The surface covered by the binder was a largely nonpolar patch with charged and polar margins, on a C-type lectin domain-containing protein from the newt Pleurodeles waltl. The binder was a helical miniprotein of 85 residues.

Target sequence: MEGLKGYLCKDLNESICVMCPYNWMVFREGCYFISEELKSWTSSEEYCVSRQSHLLLIDDEEEMNFIEAKGTSKSFFWIGLQINGSRPEWTWLNGSTLQKDRIPTNIGEAVSSCASYNKKKMYSVKCNDTHKWICEKKAIQFSKRSFDSNQLSKDQF

Starting binder: MKETIEKLIEALKEQDINEVYIYIFEMEDKSENSKFLQKVFARLAKLLMGTEIIPLPSPDPYNPRVKFNSEPMIKLLEKVLKKIN

Computed backbone of the complex, before any changes:
Amino acid sequence: MEGLKGYLCKDLNESICVMCPYNWMVFREGCYFISEELKSWTSSEEYCVSRQSHLLLIDDEEEMNFIEAKGTSKSFFWIGLQINGSRPEWTWLNGSTLQKDRIPTNIGEAVSSCASYNKKKMYSVKCNDTHKWICEKKAIQFSKRSFDSNQLSKDQF
Amino acid sequence: MKETIEKLIEALKEQDINEVYIYIFEMEDKSENSKFLQKVFARLAKLLMGTEIIPLPSPDPYNPRVKFNSEPMIKLLEKVLKKIN
Repeated sequence: MEGLKGYLCKDLNESICVMCPYNWMVFREGCYFISEELKSWTSSEEYCVSRQSHLLLIDDEEEMNFIEAKGTSKSFFWIGLQINGSRPEWTWLNGSTLQKDRIPTNIGEAVSSCASYNKKKMYSVKCNDTHKWICEKKAIQFSKRSFDSNQLSKDQF
Repeated sequence: MKETIEKLIEALKEQDINEVYIYIFEMEDKSENSKFLQKVFARLAKLLMGTEIIPLPSPDPYNPRVKFNSEPMIKLLEKVLKKIN
């Protein structure tokens, strides 16, 4: 039910709420969209950009646990990791270089330059193949006191 | 900012929930240094979260169709628009 509204407020002793788009999932300070449709890597990123987001950048184990809890284990998902034509190394969309112990596994016959995710592992895949995808964006944070308070009086305009 | 608020009003009138959220996020991004606009966001968030969003049948699950009472949000934004002109 909370996912339909796209927000999460901490318990009564914490006054922080976060907001995500309609039908996006909330985790920590992030918003996540998990597709049911298949697209190429580029079309998936274009979709994310059109929603003011980007393909998933994997931060840590807790984020991966959250993604796994959403029933993603049966599918492959595009993530924001690629080798672009100007750099020979795997690079996240935010410019960070991937560490060597996390290099995607090549599951095809040819070297591939886009990364797909399944079950906490990353795979090297041809960018024109079609996969599901995950978008990520930063949530809007605001104080619960401001949200619950009618402090925006008529005279403040 | 004016253009963003105008687009948000139009999305609210059209009940285009995806566009509503797109322009809410755009408006917030452009207003991070304004306490006035942060209070406007708090009011908008309260109105939106307190409004019942009724899902309607849609042939495209990525473009959900909804019905909700958007008028209070439109009126708020029209007042804000007059103040920043």

Binder helix 2 lay across the target's Met19, Cys20, Pro21 and Tyr22 and extended to its Ile140. Helices 3 and 4 met the target's C-terminal stretch, from Phe142 to Phe157, while a binder loop ran past target Tyr22 to Glu36 and Glu37.

All structures and effects on binding described here were computed predictions, not measurements. Each variant was built on the best design up to that point, the current lead, and compared with it. Swapped positions always belong to the binder.

## Variant 1: positions 21 and 39

The first variant had leucine in place of Tyr21, which rested on target Met19 through Tyr22, and tyrosine in place of Lys39, which grazed target Leu152. Predicted affinity fell sharply. No reliable complex emerged, and although loss of the aromatic ring was a plausible cause, the two swaps could not be separated.

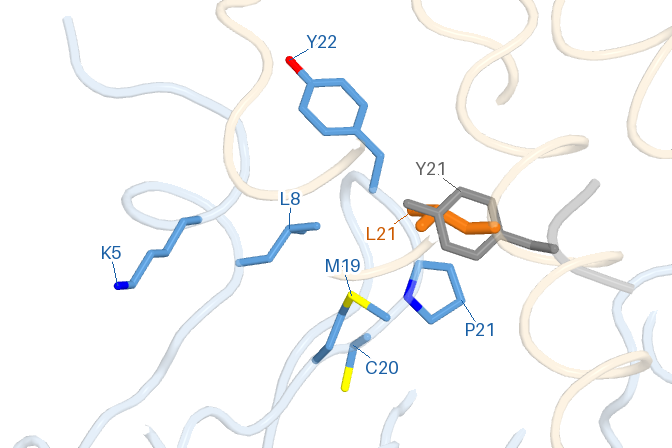
Leucine (orange) in place of Tyr21 (gray), with target residues including Met19, Cys20, Pro21 and Tyr22 in blue. Each close-up shows one of several predicted models, with close polar atoms joined by dashes; some don't hold up in repeat predictions, and the text doesn't count them.

## Variant 2: position 21

Isoleucine in place of Tyr21 changed only the residue covering target Met19 through Tyr22. Predicted binding was much weaker, and the binder's placement became uncertain. A branched aliphatic side chain probably could not reproduce the broad, flat contact of a ring.

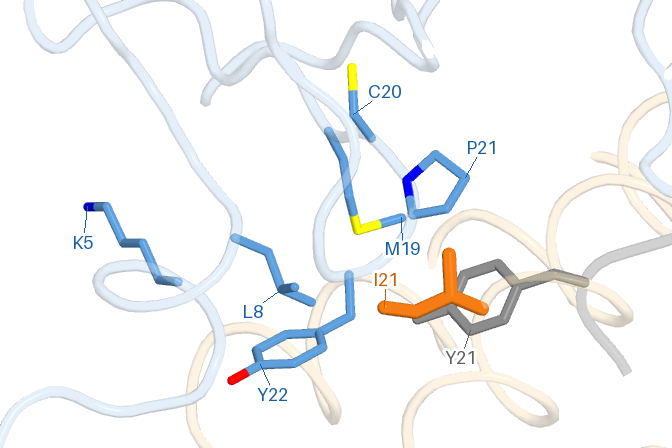
Isoleucine in place of Tyr21, beside target Met19 through Tyr22.

## Variant 3: positions 21, 24 and 25

Phenylalanine in place of Tyr21 came with tyrosine in place of Ile24 and methionine in place of Phe25. Alongside the Tyr21 contact, Ile24 had brushed target Met19 and Ile140, and Phe25 had lain against target Cys20, Pro21, Lys137 and Ile140. Predicted affinity fell steeply. With no dependable structure, the loss could not be traced to any one swap.

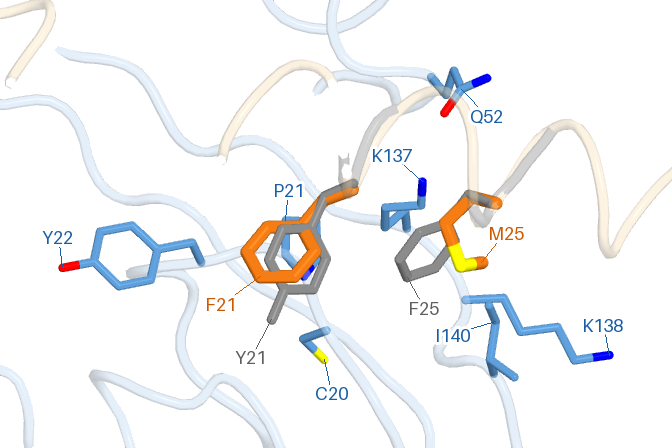
Phenylalanine in place of Tyr21 and methionine in place of Phe25, overlaid on the earlier design's pose near target Pro21, Tyr22, Lys137 and Ile140.

## Variant 4: positions 25 and 55

This variant carried tryptophan in place of Phe25, which bridged target Pro21 and Ile140, and valine in place of Pro55, a loop residue at the edge of target Tyr22. Predicted binding was weaker. The complex was too uncertain to show whether the larger ring or the altered loop was responsible.

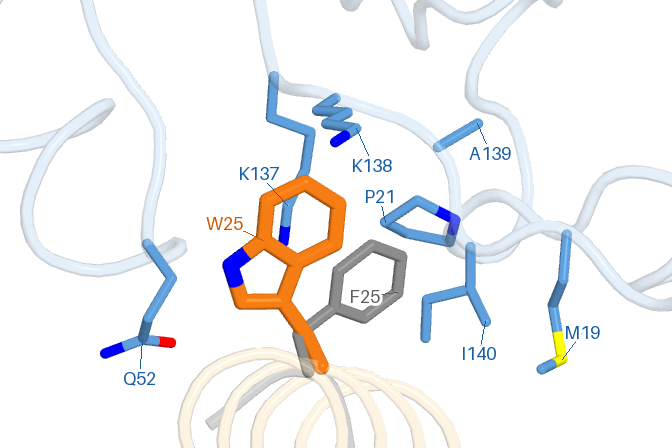
Tryptophan in place of Phe25, among target Pro21, Lys137, Lys138 and Ile140.

## Variant 5: positions 26 and 55

Leucine in place of Glu26 and methionine in place of Pro55 altered residues that only skimmed target Gln52 and Tyr22, respectively. Predicted affinity fell, and no clear binding mode remained. Such marginal contacts did not explain the loss.

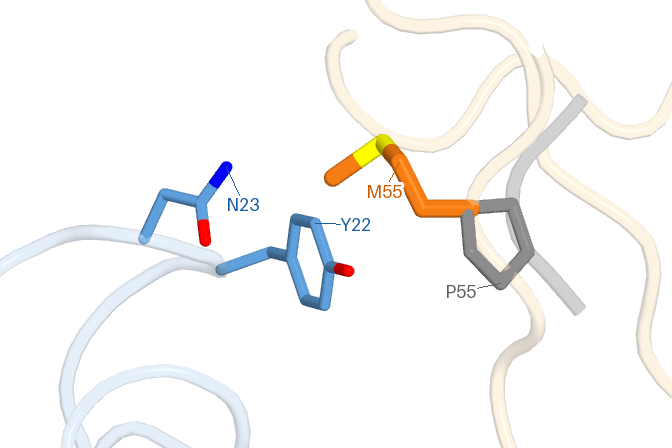
Methionine in place of Pro55, near target Tyr22 and Asn23.

## Variant 6: position 53

Valine in place of Ile53 shortened a loop side chain that leaned on target Tyr22. The result was weaker predicted binding, without a trustworthy pose. Since valine is just one carbon smaller, packing around this target ring may have depended on isoleucine's full reach.

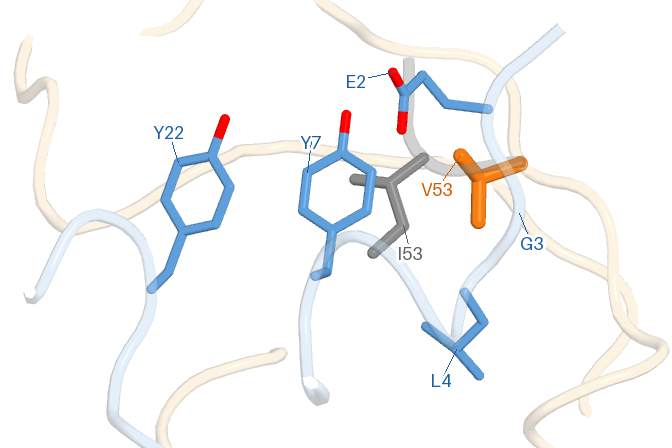
Valine in place of Ile53, with target Leu4, Tyr7 and Tyr22.

## Variant 7: position 17

Valine in place of Ile17 trimmed a helix 2 residue that also touched target Tyr22. Predicted affinity fell, and the binder could not be positioned reliably. Reduced packing or valine's lower helix propensity could have accounted for this.

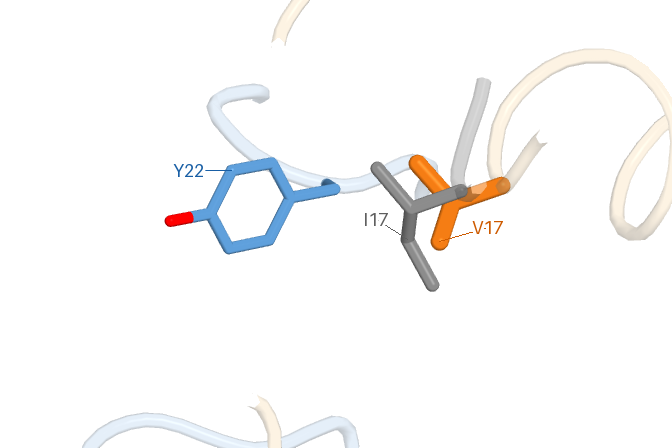
Valine in place of Ile17, next to target Tyr22.

## Variant 8: position 55

Glutamate in place of Pro55 introduced a charge where the loop lightly touched target Tyr22. Predicted affinity rose, and this variant became the current lead. Glu55 made only glancing contact with target Tyr22 and Asn23, which left the gain largely unexplained, though a flexible polar residue may have suited this rim.

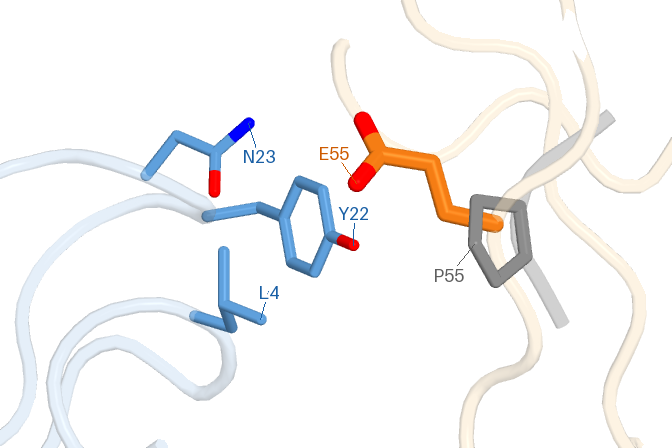
Glutamate in place of Pro55, near target Leu4, Tyr22 and Asn23.

## Variant 9: positions 17, 46 and 66

Leucine in place of Ile17 and leucine in place of Val66 changed two neighbours of target Tyr22, while glutamate in place of Lys46 reversed a charge that grazed target Phe147. Predicted binding was far weaker. No credible complex was obtained, so disturbed packing could not be distinguished from an effect of charge.

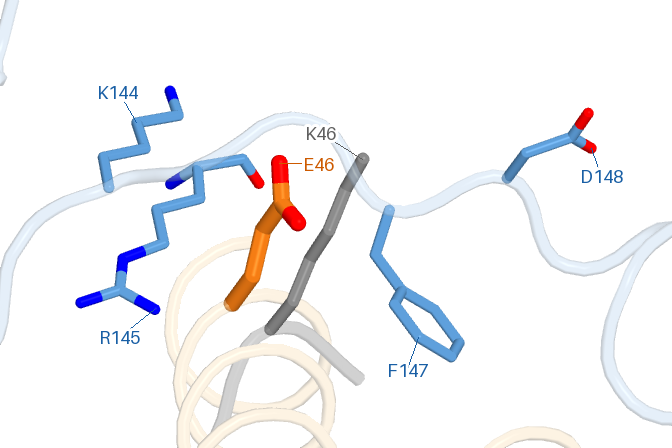
Glutamate in place of Lys46, with target Lys144, Arg145, Phe147 and Asp148.

## Variant 10: position 28

Glutamine in place of Glu28 neutralised a side chain lying against target Ile140. Predicted affinity fell. Gln28 kept the same partner, so the contacts offered no explanation.

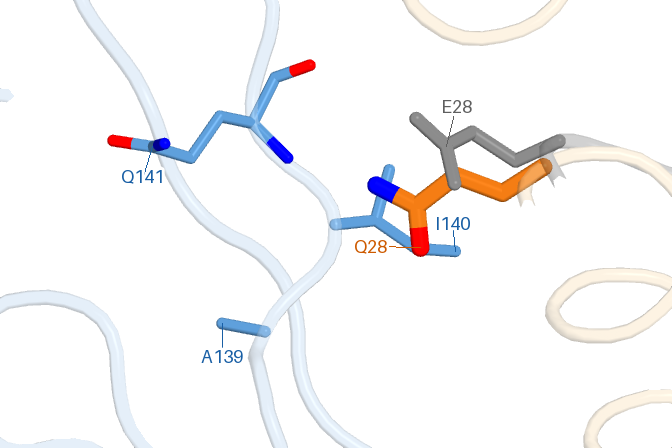
Glutamine in place of Glu28, beside target Ala139, Ile140 and Gln141.

## Variant 11: positions 22 and 55

Serine in place of Ile22 was paired with isoleucine in place of Glu55. Ile22 had met target Gln52 through packing and a backbone hydrogen bond, and Glu55 had skirted target Tyr22 and Asn23. A large fall in predicted affinity followed, leaving the pose unresolved. Losing the favourable glutamate probably contributed, but the serine's share was unknown.

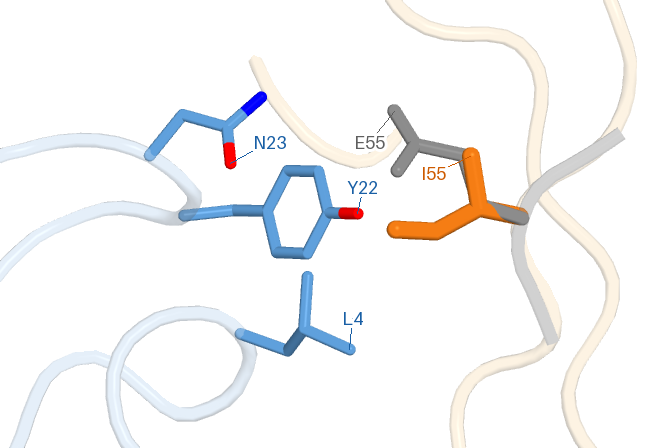
Isoleucine in place of Glu55, near target Leu4, Tyr22 and Asn23.

## Variant 12: positions 17 and 21

Tryptophan in place of Ile17 and phenylalanine in place of Tyr21 changed residues one helical turn apart, both touching target Tyr22. Predicted binding became much weaker, with no convincing arrangement of the chains. The bulky indole may have crowded the site, although it was not tested alone.

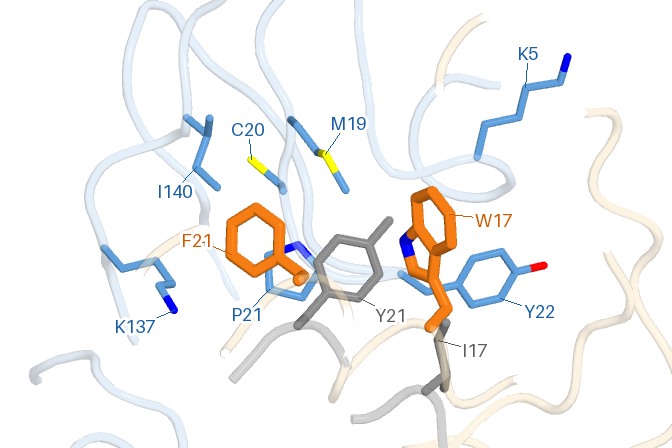
Tryptophan in place of Ile17 and phenylalanine in place of Tyr21, with target Met19 through Tyr22.

## Variant 13: position 83

Aspartate in place of Lys83 changed a helix 4 residue resting on target Phe157. Predicted affinity was essentially unchanged, and the current lead was kept. Asp83 made no persistent contact with the target, suggesting that the lysine's contact had contributed little.

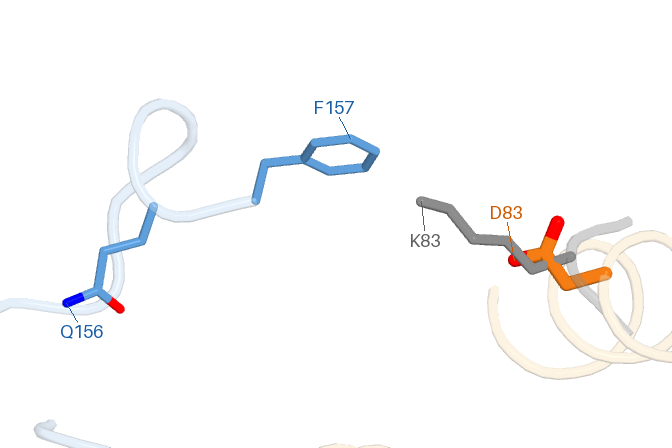
Aspartate in place of Lys83, with target Gln156 and Phe157.

## Variant 14: position 25

Tryptophan in place of Phe25, now on its own, enlarged the ring that met target Cys20, Pro21, Lys137 and Ile140. Predicted binding was weaker. Yet Trp25 kept those partners, reached target Met19 and Ala139, and hydrogen-bonded to the backbone of target Lys138, while binder Lys39 gained a salt bridge to target Asp155. The added contacts did not explain the result; accommodating the indole may have carried a cost.

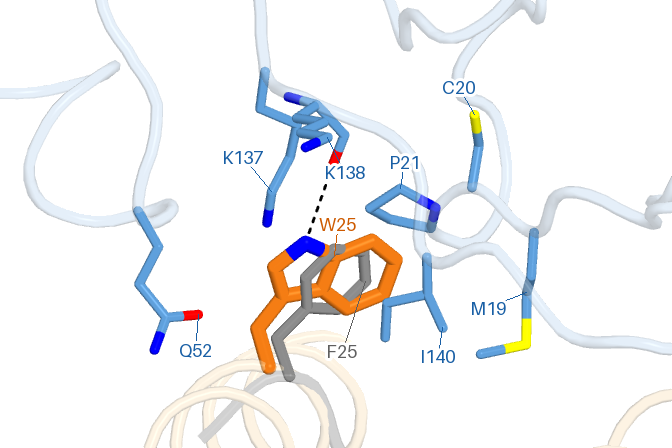
Tryptophan in place of Phe25, among target Met19, Pro21, Lys137, Lys138 and Ile140.

## Variant 15: positions 21 and 29

Phenylalanine in place of Tyr21 removed the hydroxyl from the ring covering target Met19 through Tyr22, and glutamate in place of Asp29 lengthened a residue with no lasting target contact. Predicted affinity rose sharply, and both swaps entered the current lead.

Phe21 retained the tyrosine's partners, while binder Phe25 gained contact with target Ala139, and binder Ala42 with target Phe142 and Ser146. A less polar ring may have seated better, and glutamate may have steadied helix 2, but neither swap was isolated. The losses in variants 3 and 12, which also contained Phe21, thus plausibly came from their other swaps.

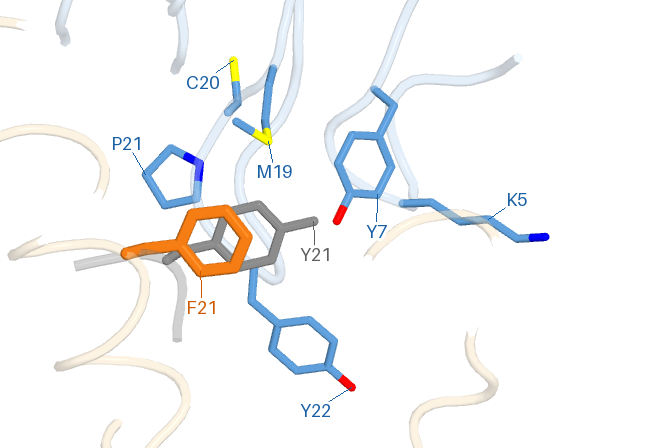
Phenylalanine in place of Tyr21, beside target Met19 through Tyr22.

## Variant 16: positions 18 and 21

Glycine in place of Asn18, which brushed target Arg51, accompanied histidine in place of Phe21, the ring over target Met19 through Tyr22. Predicted binding was far weaker, and the binder had no well-defined position. Glycine could have loosened the helix, and histidine could have been too polar for this patch.

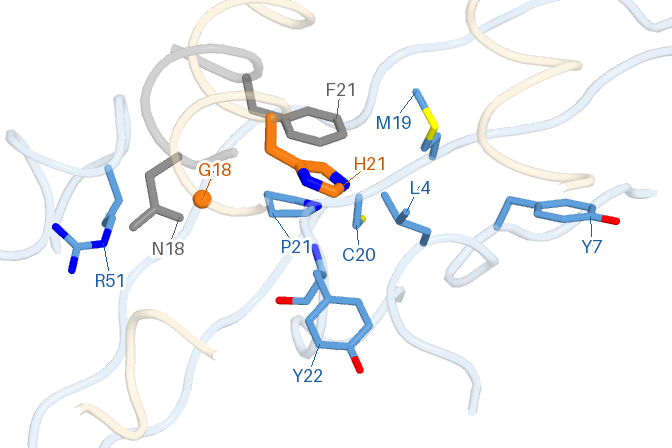
Glycine in place of Asn18 and histidine in place of Phe21, with target Met19 through Tyr22 and Arg51.

## Variant 17: positions 28 and 42

Tyrosine in place of Glu28, which touched target Ile140, was combined with leucine in place of Ala42, which touched target Phe142 and Ser146. Predicted affinity rose, and the pair was carried forward.

Tyr28 stayed against target Ile140 and added a hydrogen bond to the backbone of target Gln141. Leu42 kept alanine's partners and extended to target Phe147 and Asn150. Elsewhere, binder Phe36 gained contact with target Gln156, and binder Lys39 with target Asn150 and Leu152, whereas binder Ile22 lost its hydrogen bond to target Gln52 and binder Ala45 left target Phe142. Either larger side chain may have helped by covering more nonpolar surface.

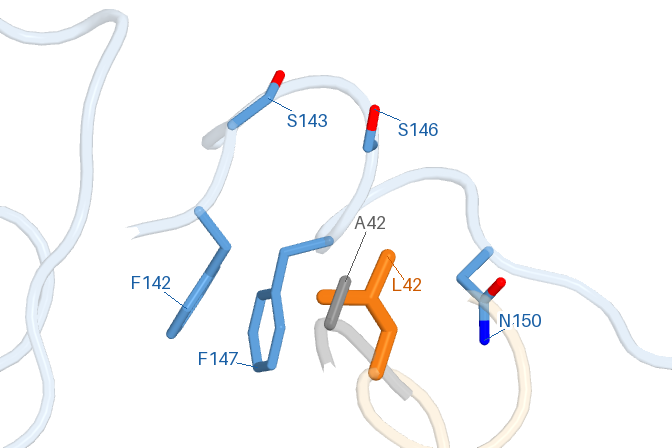
Leucine in place of Ala42, among target Phe142, Ser146, Phe147 and Asn150.

## Variant 18: positions 22, 41 and 62

This variant had aspartate in place of Ile22, leucine in place of Phe41 and aspartate in place of Tyr62. Ile22 had contacted target Gln52, and Phe41 target Ile140. Tyr62 had lain against target Phe33, Glu37, Tyr47 and Trp133, hydrogen-bonding to the target backbone at Glu36 and Glu37. Predicted binding was stronger, and all three swaps were kept.

Asp22 formed a salt bridge with target Arg51 and a backbone hydrogen bond with target Gln52, while Leu41 only grazed target Phe142. Asp62 preserved the backbone hydrogen bonds and touched target Phe33, Ser35 and Glu36, despite the nearby like charge of target Glu37. Binder Val40 gained contact with target Phe157, and binder Ala45 with target Met19 and Phe142, as Phe36 and Lys39 lost their recent gains. The salt bridge was a plausible source of improvement, but the swaps were only assessed together.

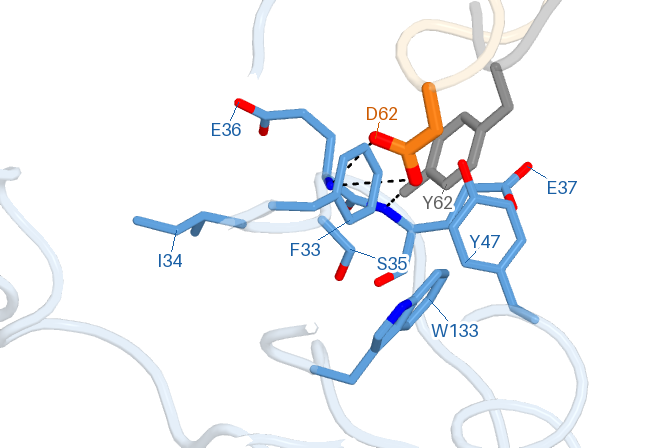
Aspartate in place of Tyr62, with target Phe33, Ser35, Glu36, Glu37, Tyr47 and Trp133.

## The resulting design

Variant 18 was the best design overall, with far stronger predicted binding than the starting binder. It had acquired Phe21, Asp22, Tyr28, Glu29, Leu41, Leu42, Glu55 and Asp62.

Final binder: MKETIEKLIEALKEQDINEVFDYIFEMYEKSENSKFLQKVLLRLAKLLMGTEIIELPSPDPDNPRVKFNSEPMIKLLEKVLKKIN

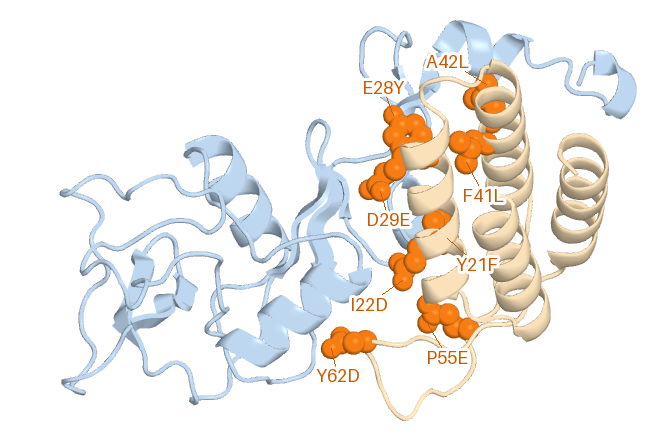
The whole final complex, with the target in pale blue, the binder in pale orange and side chains that differ from the start as orange spheres.

Against this target, the predictions favoured an interface centred on helix 2, with phenylalanine at binder position 21 over target Met19 through Tyr22, and another at position 25 between target Pro21 and Ile140. Around target Tyr22, they preferred isoleucine to valine at binder positions 17 and 53, and favoured glutamate at 55, which hydrogen-bonded to that tyrosine in the final model.

Other preferences rested on combined swaps and were less certain. These were tyrosine at binder position 28 beside target Ile140 and Gln141, leucine at 42 against target Phe142 and Phe147, and aspartate at 22 facing target Arg51. Both residues seen at binder position 62 hydrogen-bonded to the target backbone at Glu36 and Glu37, a feature probably worth preserving.

The predictions disfavoured aliphatic residues at binder position 21, shorter side chains at 17 and 53, glutamine at 28 and tryptophan at 25, despite that ring's extra contacts. Histidine at 21 and valine, methionine or isoleucine at 55 also appeared only in variants with weaker predicted binding, though always alongside other swaps.